# Mutating a minibinder against an Enterobacterales molecular chaperone

The target was a molecular chaperone from Enterobacterales.

Target sequence: MKSILTLCFSAMMVLCPTYTFAGISYQLGALRVVYPEGEKGVPLTLINNTKEESVLTQTVTLKTPSGPEEKIFYVLPSIVKIAPQSSTSVKIMLKPGTSLPHDRESIFYINSKAIPLMEHQDEQKNNIAGGINIGISSVIKLFYRPKNLPMSVETAQANLQFNVLDKTLKVSNASPYYITLVNIKIDGQQVPLVGKGMLPPYEAFEYPFTGKKTSSAAPHKIQWTLINDSGGMYEYSK

Starting binder sequence: MNGKLQILRFEVPYFHDPYGGVYQNLNYNVEFRNKESLREAIKSLEQYVADNDLPPDTVEGLNEIIKYLKELLAQ

Predicted structure:
């Protein structure tokens, strides 16, 4: 008797769209960062794929995707110049003596902004015509993960709880982890996530869903896809 | 306008992962010294919008910036 758990691996590199405007191309080496409890710091790679221009970067941590700055972390160095077609690493460090929950993940954000440095601009080209200079900022999730949580993140992701109601689907996260959903299908029908794609630890959301009632002898087929620690998409079914 | 270089900084949404993985914004520095150079910067921004297949929210944000700059030019 073999398990029917089908794990469909899809290595979706969510490549941050890079715009080559006048040559700037900047990306982060991760789609999210996990900070395990007890680590003295975790690295983040900054990548300047711009052909001919250096970028000046500033990397900080935020409380929400739009701020304000979260001051319980150091970023070392916070400001760095990166040569064309080069990368460097910064280190994110939790300040000593910071108290965070021990029984669940905490979420923060990393904001990394890059602007081009016009060090090699011809002075004639930099003559006095009005202009625009375009930089890019990227915000990714930063998870602080305590030691000794009661289950692995993979177990939490595989064992989401579903309750199909008359006009809604209730999805419950009975785990200490943030779970980021990409989609949910009930009997092949897509369930709109409506901007509520991330389930906090120990929380439940309800999603609009109009499904046909079935007898108790024919349970719904449920598929869900989520984003793991490396930023990959994984599909589960039950 | 006084002939000194002026730099206005704007941020517009570019890519907001609907799954909450990554948010990206474009950051514009608009540089000018006088009405003529402001007019040239506005033209450059309009051309950028026309030449690129930008997300709707990005286009909306850029059009608000262009409107603001045109109002500034009219002063």

Every structure and effect on binding here was a computed estimate, presumably reasonable but never measured.

## 1. p.Glu40Tyr

In the prediction, p.Glu40Tyr left the binder about as potent as the starting design, our first reference. Glu40, in the binder's first helix, had hydrogen-bonded to the backbone of target Gly130. Tyrosine gave that up and leaned on target Ala129, apparently an even trade, and was not kept.

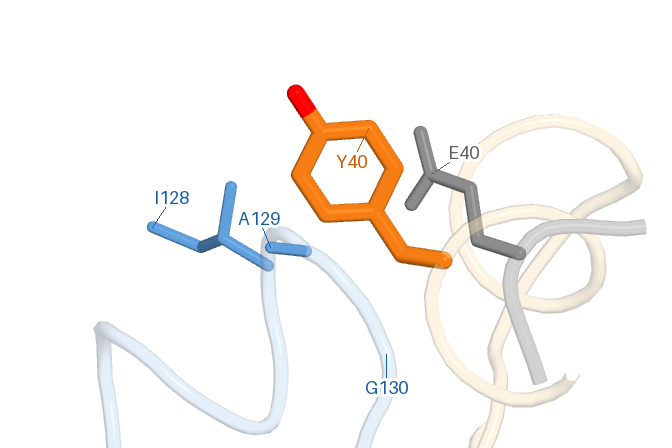
Binder p.Glu40Tyr, with the old side chain gray, the new one orange, and target Ile128, Ala129 and Gly130 blue. Each close-up shows one of several predicted models, with close polar atoms joined by dashes; the description keeps to bonds found in a majority of the models.

## 2. p.Asn25Tyr

When p.Asn25Tyr was applied, predicted binding stayed flat. Position 25, in the binder's second strand, paired backbone to backbone with target Ser137, and tyrosine preserved that bond. The ring added contact with the same serine, and binder Ser37 gained a hydrogen bond to the backbone of target Ala129, but the reference stood.

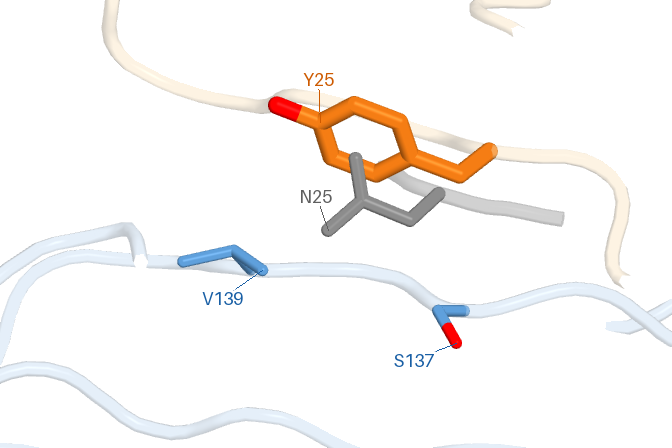
Binder p.Asn25Tyr beside target Ser137 and Val139.

## 3. p.Asn27Ile

For p.Asn27Ile, modelled binding was far higher. This second-strand position kept its backbone bond to target Gly135, while isoleucine extended the contact to target Lys113, Ile136 and Ser137. Binder Glu11 also gained a salt bridge to target Lys113, and binder Asn52 met target Phe21. Isoleucine is hydrophobic and favors strands, so it plausibly both covered the surface and steadied the pairing. This variant became the reference.

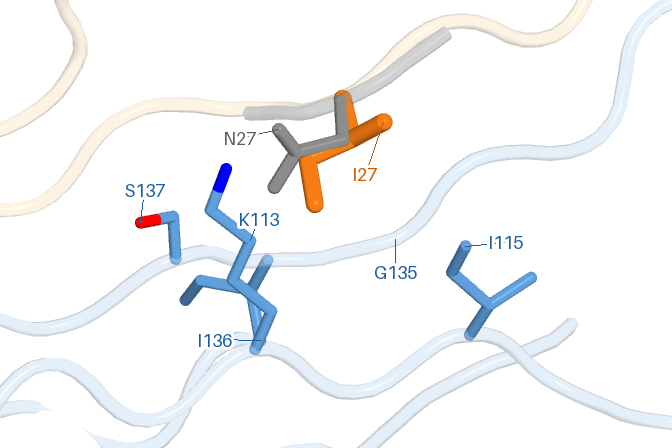
Binder p.Asn27Ile among target Lys113, Ile115, Gly135, Ile136 and Ser137.

## 4. p.Tyr28Trp

The binder carrying p.Tyr28Trp underperformed the reference in computed binding. On the second strand, Tyr28 had rested against target Ile134, and tryptophan reached target Ile132 as well. So more contact did not mean a better fit; perhaps the larger ring was awkward to accommodate. Tyrosine stayed.

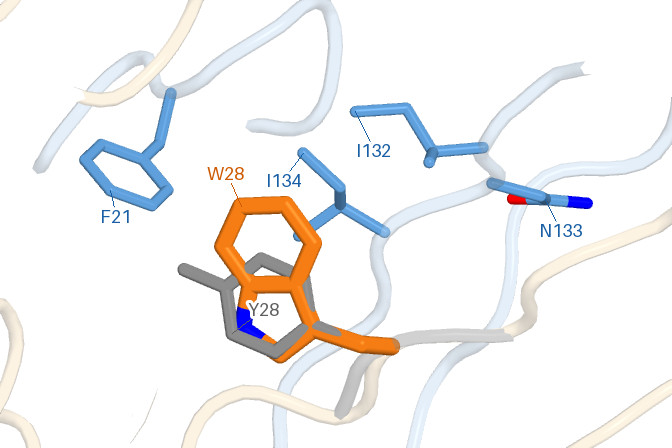
Binder p.Tyr28Trp with target Phe21, Ile132, Asn133 and Ile134.

## 5. p.Glu31Ser

Next came p.Glu31Ser, and binding held steady, according to the model. Both residues joined the binder's second strand to target Gly131 through the backbone, which probably explained why length and charge mattered little. The reference was unchanged.

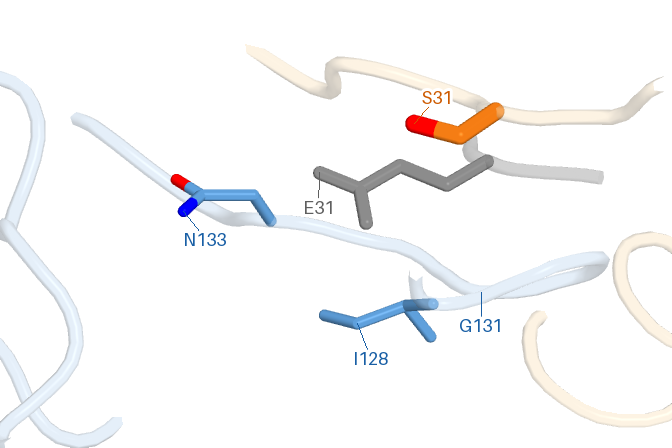
Binder p.Glu31Ser near target Ile128, Gly131 and Asn133.

## 6. p.Asn25Ser, p.Leu26Pro and p.Tyr28Val

Together, p.Asn25Ser, p.Leu26Pro and p.Tyr28Val left predicted potency level with the reference. Along the second strand, serine kept the backbone bond to target Ser137, proline only grazed the target, as leucine had, and valine still met target Ile134. Binder Val22 and Ser44 gained contacts with target Leu31 and Ile132, respectively. Proline usually suits strands poorly, so gains and losses may have cancelled. The set was not adopted.

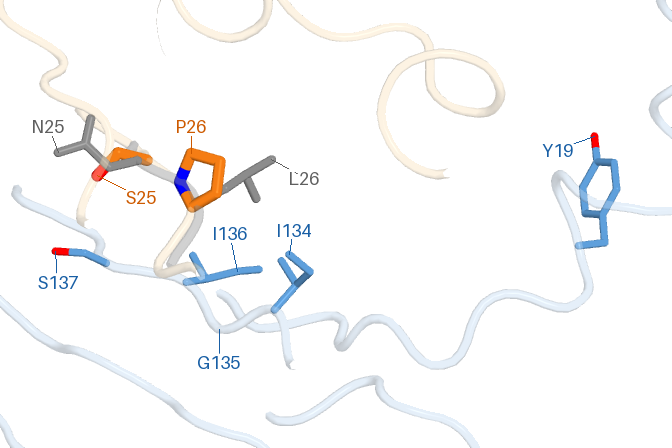
Binder p.Asn25Ser and p.Leu26Pro with target Tyr19 and Ile134 through Ser137.

## 7. p.Gln24Met, p.Val30Asn and p.Arg33Thr

When p.Gln24Met, p.Val30Asn and p.Arg33Thr were applied, predicted binding fell sharply. In the second strand, methionine lost glutamine's hydrogen bond to target Ser138, while position 30 hardly met the target before or after. In the following loop, threonine lost arginine's hydrogen bond to the backbone of target Asn126. Either loss could have mattered, as could asparagine's weaker preference for strands. All three were discarded.

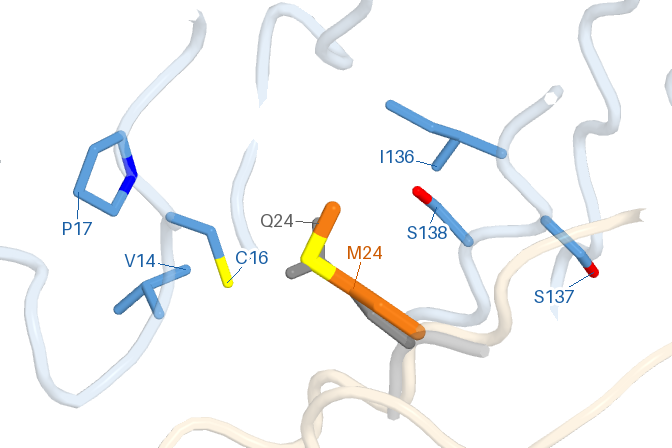
Binder p.Gln24Met with target residues including Pro17, Ile136, Ser137 and Ser138.

## 8. p.Tyr23Lys, p.Asn25Tyr and p.Leu73Ala

For p.Tyr23Lys, p.Asn25Tyr and p.Leu73Ala combined, computed binding was lower. Both second-strand positions kept their backbone bonds, and Lys23 still touched target Pro65, though it no longer lay against target Val139. Position 73, in the binder's second helix, had no lasting target contact, so any effect there was presumably through the fold. No single mutation could be blamed, and the reference stood.

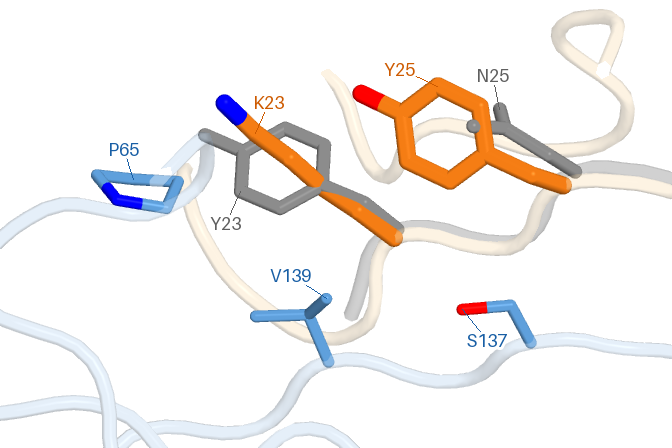
Binder p.Tyr23Lys and p.Asn25Tyr beside target Pro65, Ser137 and Val139.

## 9. p.His16Pro

The variant carrying p.His16Pro fell short of the reference in predicted binding. Neither residue at this first-strand position consistently touched the target, yet binder Tyr23 lost contact with target Pro65, and binder Asn52 with target Phe21. Proline restricts the backbone and lacks an amide hydrogen, so it may have distorted the binder's sheet. Histidine stayed.

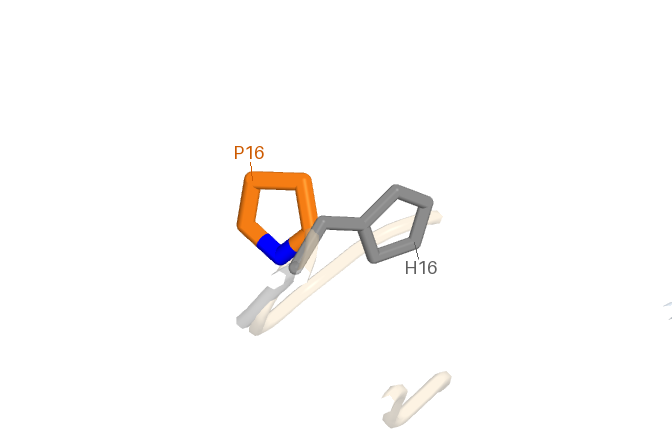
Binder p.His16Pro, with no target residue close enough to draw.

## 10. p.Glu11Lys

Then p.Glu11Lys was tried, and binding dropped steeply in the model. Glu11, on the binder's first strand, had formed a salt bridge with target Lys113. The mutation put two positive charges side by side, and binder Asn52 also lost contact with target Phe21. Turning attraction into repulsion was the likely cause, and glutamate was retained.

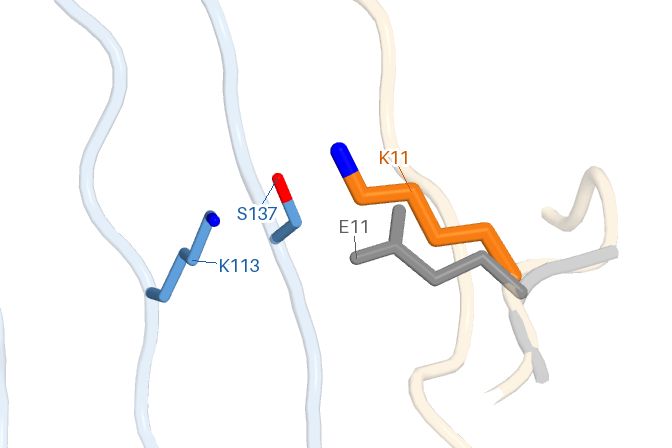
Binder p.Glu11Lys near target Lys113 and Ser137.

## 11. p.Tyr23Lys

On its own, p.Tyr23Lys left the binder about as potent as the reference, by prediction. Lysine gave up the ring's contacts with target Pro65 and Val139 but held the backbone bond to the latter. The ring thus seemed dispensable, and the decline in variant 8 probably involved the other mutations or their combination. Lysine was not carried forward.

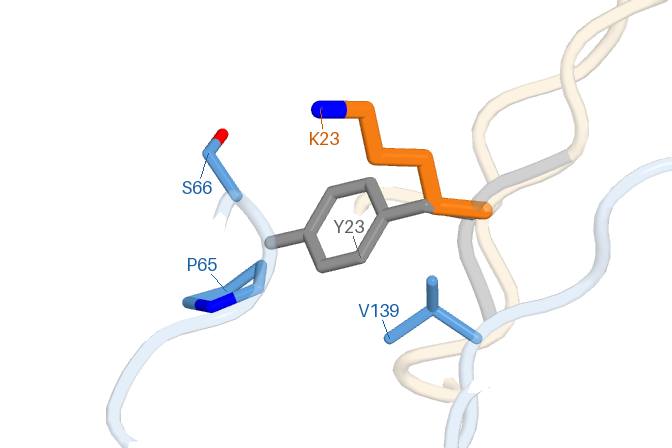
Binder p.Tyr23Lys with target Pro65, Ser66 and Val139.

## 12. p.Gly20Thr, p.Tyr23Leu and p.Asn29Ile

With p.Gly20Thr, p.Tyr23Leu and p.Asn29Ile applied, predicted binding went up greatly. Binder loop position 20 lost its backbone hydrogen bond to target Lys141, and Leu23 kept only the backbone pairing with target Val139. Farther along the second strand, Ile29 preserved the bond to target Asn133 and added contact with target Ile115, while binder Gln24 settled against target Ile136.

The new hydrophobic contact at 29 was a tempting explanation, echoing position 27, but no variant isolated it. All three mutations entered the reference.

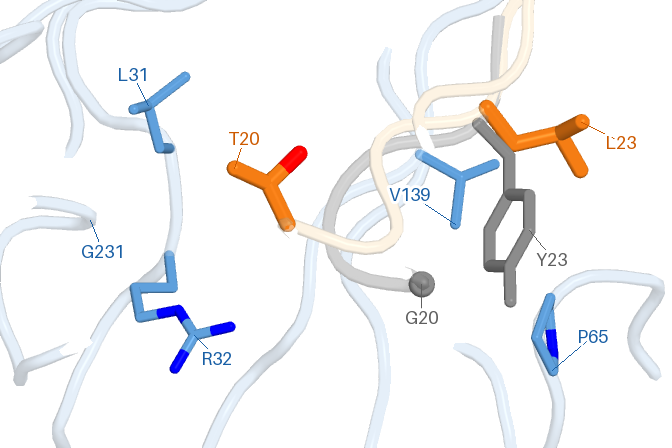
Binder p.Tyr23Leu and p.Gly20Thr with target Leu31, Arg32, Pro65, Val139 and Gly231.

## 13. p.Ser44Glu

For p.Ser44Glu, modelled binding was steady. From the first helix, glutamate kept serine's contact with target Ile132, hydrogen-bonded to its backbone and reached target Gly131. Meanwhile, binder Arg9 came near the likewise positive target Lys113. That repulsion, or the cost of drawing glutamate out of water, may have offset the gains. Serine stayed.

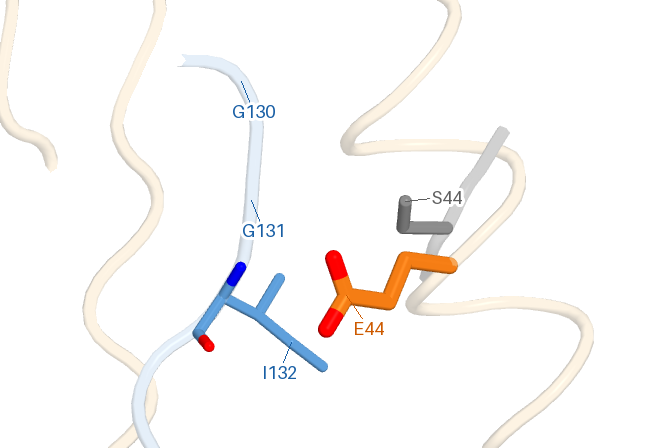
Binder p.Ser44Glu beside target Gly130, Gly131 and Ile132.

## 14. p.Tyr28Val

The binder carrying p.Tyr28Val outperformed the reference in predicted binding and replaced it. Valine maintained the contact with target Ile134, and binder Leu26 now joined in against that residue. A compact, strand-favoring side chain seemed to fit better, consistent with the setback from tryptophan. In variant 6, the accompanying mutations or the earlier background may have hidden this benefit.

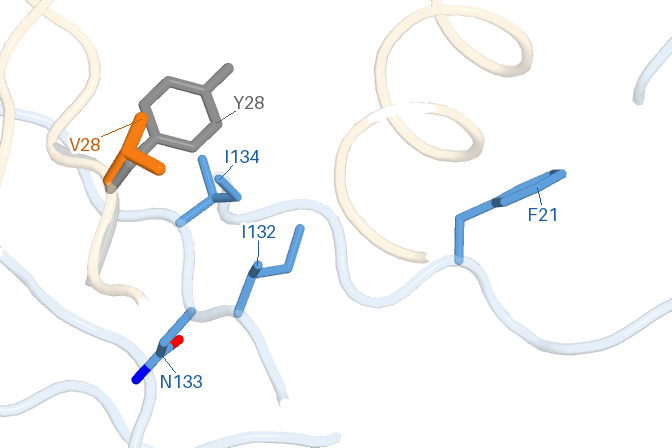
Binder p.Tyr28Val with target Phe21, Ile132, Asn133 and Ile134.

## 15. p.Leu26Tyr

When p.Leu26Tyr was tried, computed binding held level. Tyrosine on the second strand retained leucine's contact with target Ile134 and extended to target Ile136. Either side chain could apparently cover this hydrophobic surface adequately, and the reference kept leucine.

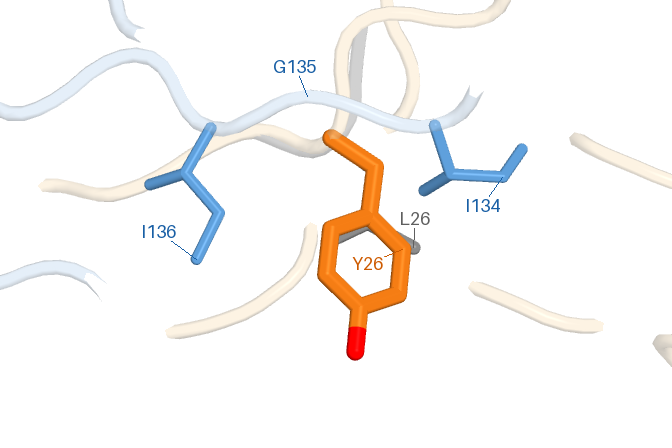
Binder p.Leu26Tyr alongside target Ile134, Gly135 and Ile136.

## 16. p.Glu40Lys

The mutation p.Glu40Lys left expected potency about equal to that of the reference. The first helix lost its hydrogen bond to target Gly130, and lysine found no stable partner, while binder Thr20 gained a backbone hydrogen bond to target Arg32. As in variant 1, the glutamate's bond looked expendable. The reference did not change.

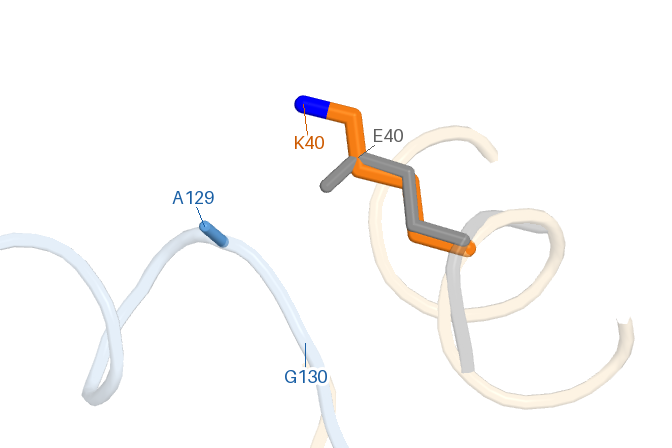
Binder p.Glu40Lys near target Ala129 and Gly130.

## 17. p.Tyr19Gly

When p.Tyr19Gly was applied, predicted binding stayed flat. Tyr19, in a binder loop, had rested on target Val182, whereas glycine only skimmed that area. Removing the whole ring made little difference, suggesting a peripheral contact. The mutation was not kept.

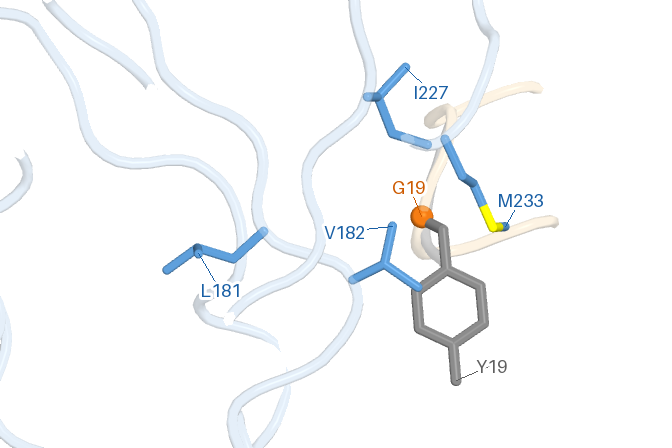
Binder p.Tyr19Gly with target Leu181, Val182, Ile227 and Met233.

## What the predictions favored

The best design overall was variant 14, carrying p.Gly20Thr, p.Tyr23Leu, p.Asn27Ile, p.Tyr28Val and p.Asn29Ile. Its predicted binding was far better than the starting design's, and its interface was modelled with confidence.

Final binder sequence: MNGKLQILRFEVPYFHDPYTGVLQNLIVIVEFRNKESLREAIKSLEQYVADNDLPPDTVEGLNEIIKYLKELLAQ

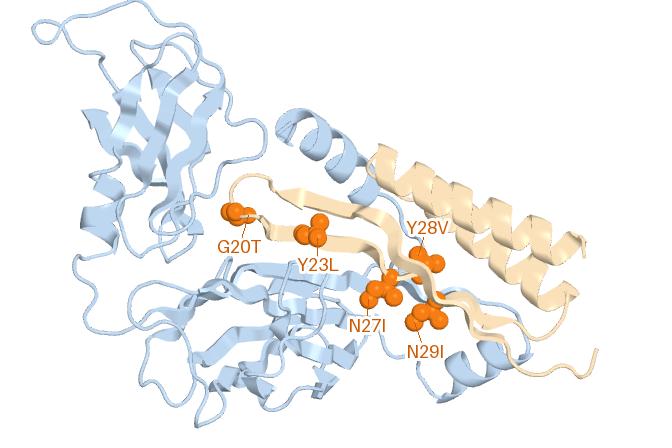
The final complex, with the target pale blue, the binder pale orange and side chains that differ from the start as orange spheres.

So what did this target want? The predictions favored a binder strand whose positions 23, 25, 27, 29 and 31 paired through the backbone with target Val139, Ser137, Gly135, Asn133 and Gly131. In its middle they favored branched hydrophobic side chains: isoleucine at 27, valine at 28 against target Ile134 and, less certainly, isoleucine at 29 against target Ile115. They also favored glutamate at binder position 11, opposite target Lys113. Binder Leu45 and Tyr48 covered target Ile132 and Ile134, though neither was varied.

Binder positions 19, 23, 25, 26, 31, 40 and 44 tolerated the single mutations tried, and extra contacts there brought no clear gain. The predictions argued against a positive charge at 11, proline at 16 and tryptophan at 28. They also advised caution in changing binder Gln24, Val30, Arg33 and Leu73, although those losses were seen only in combined variants.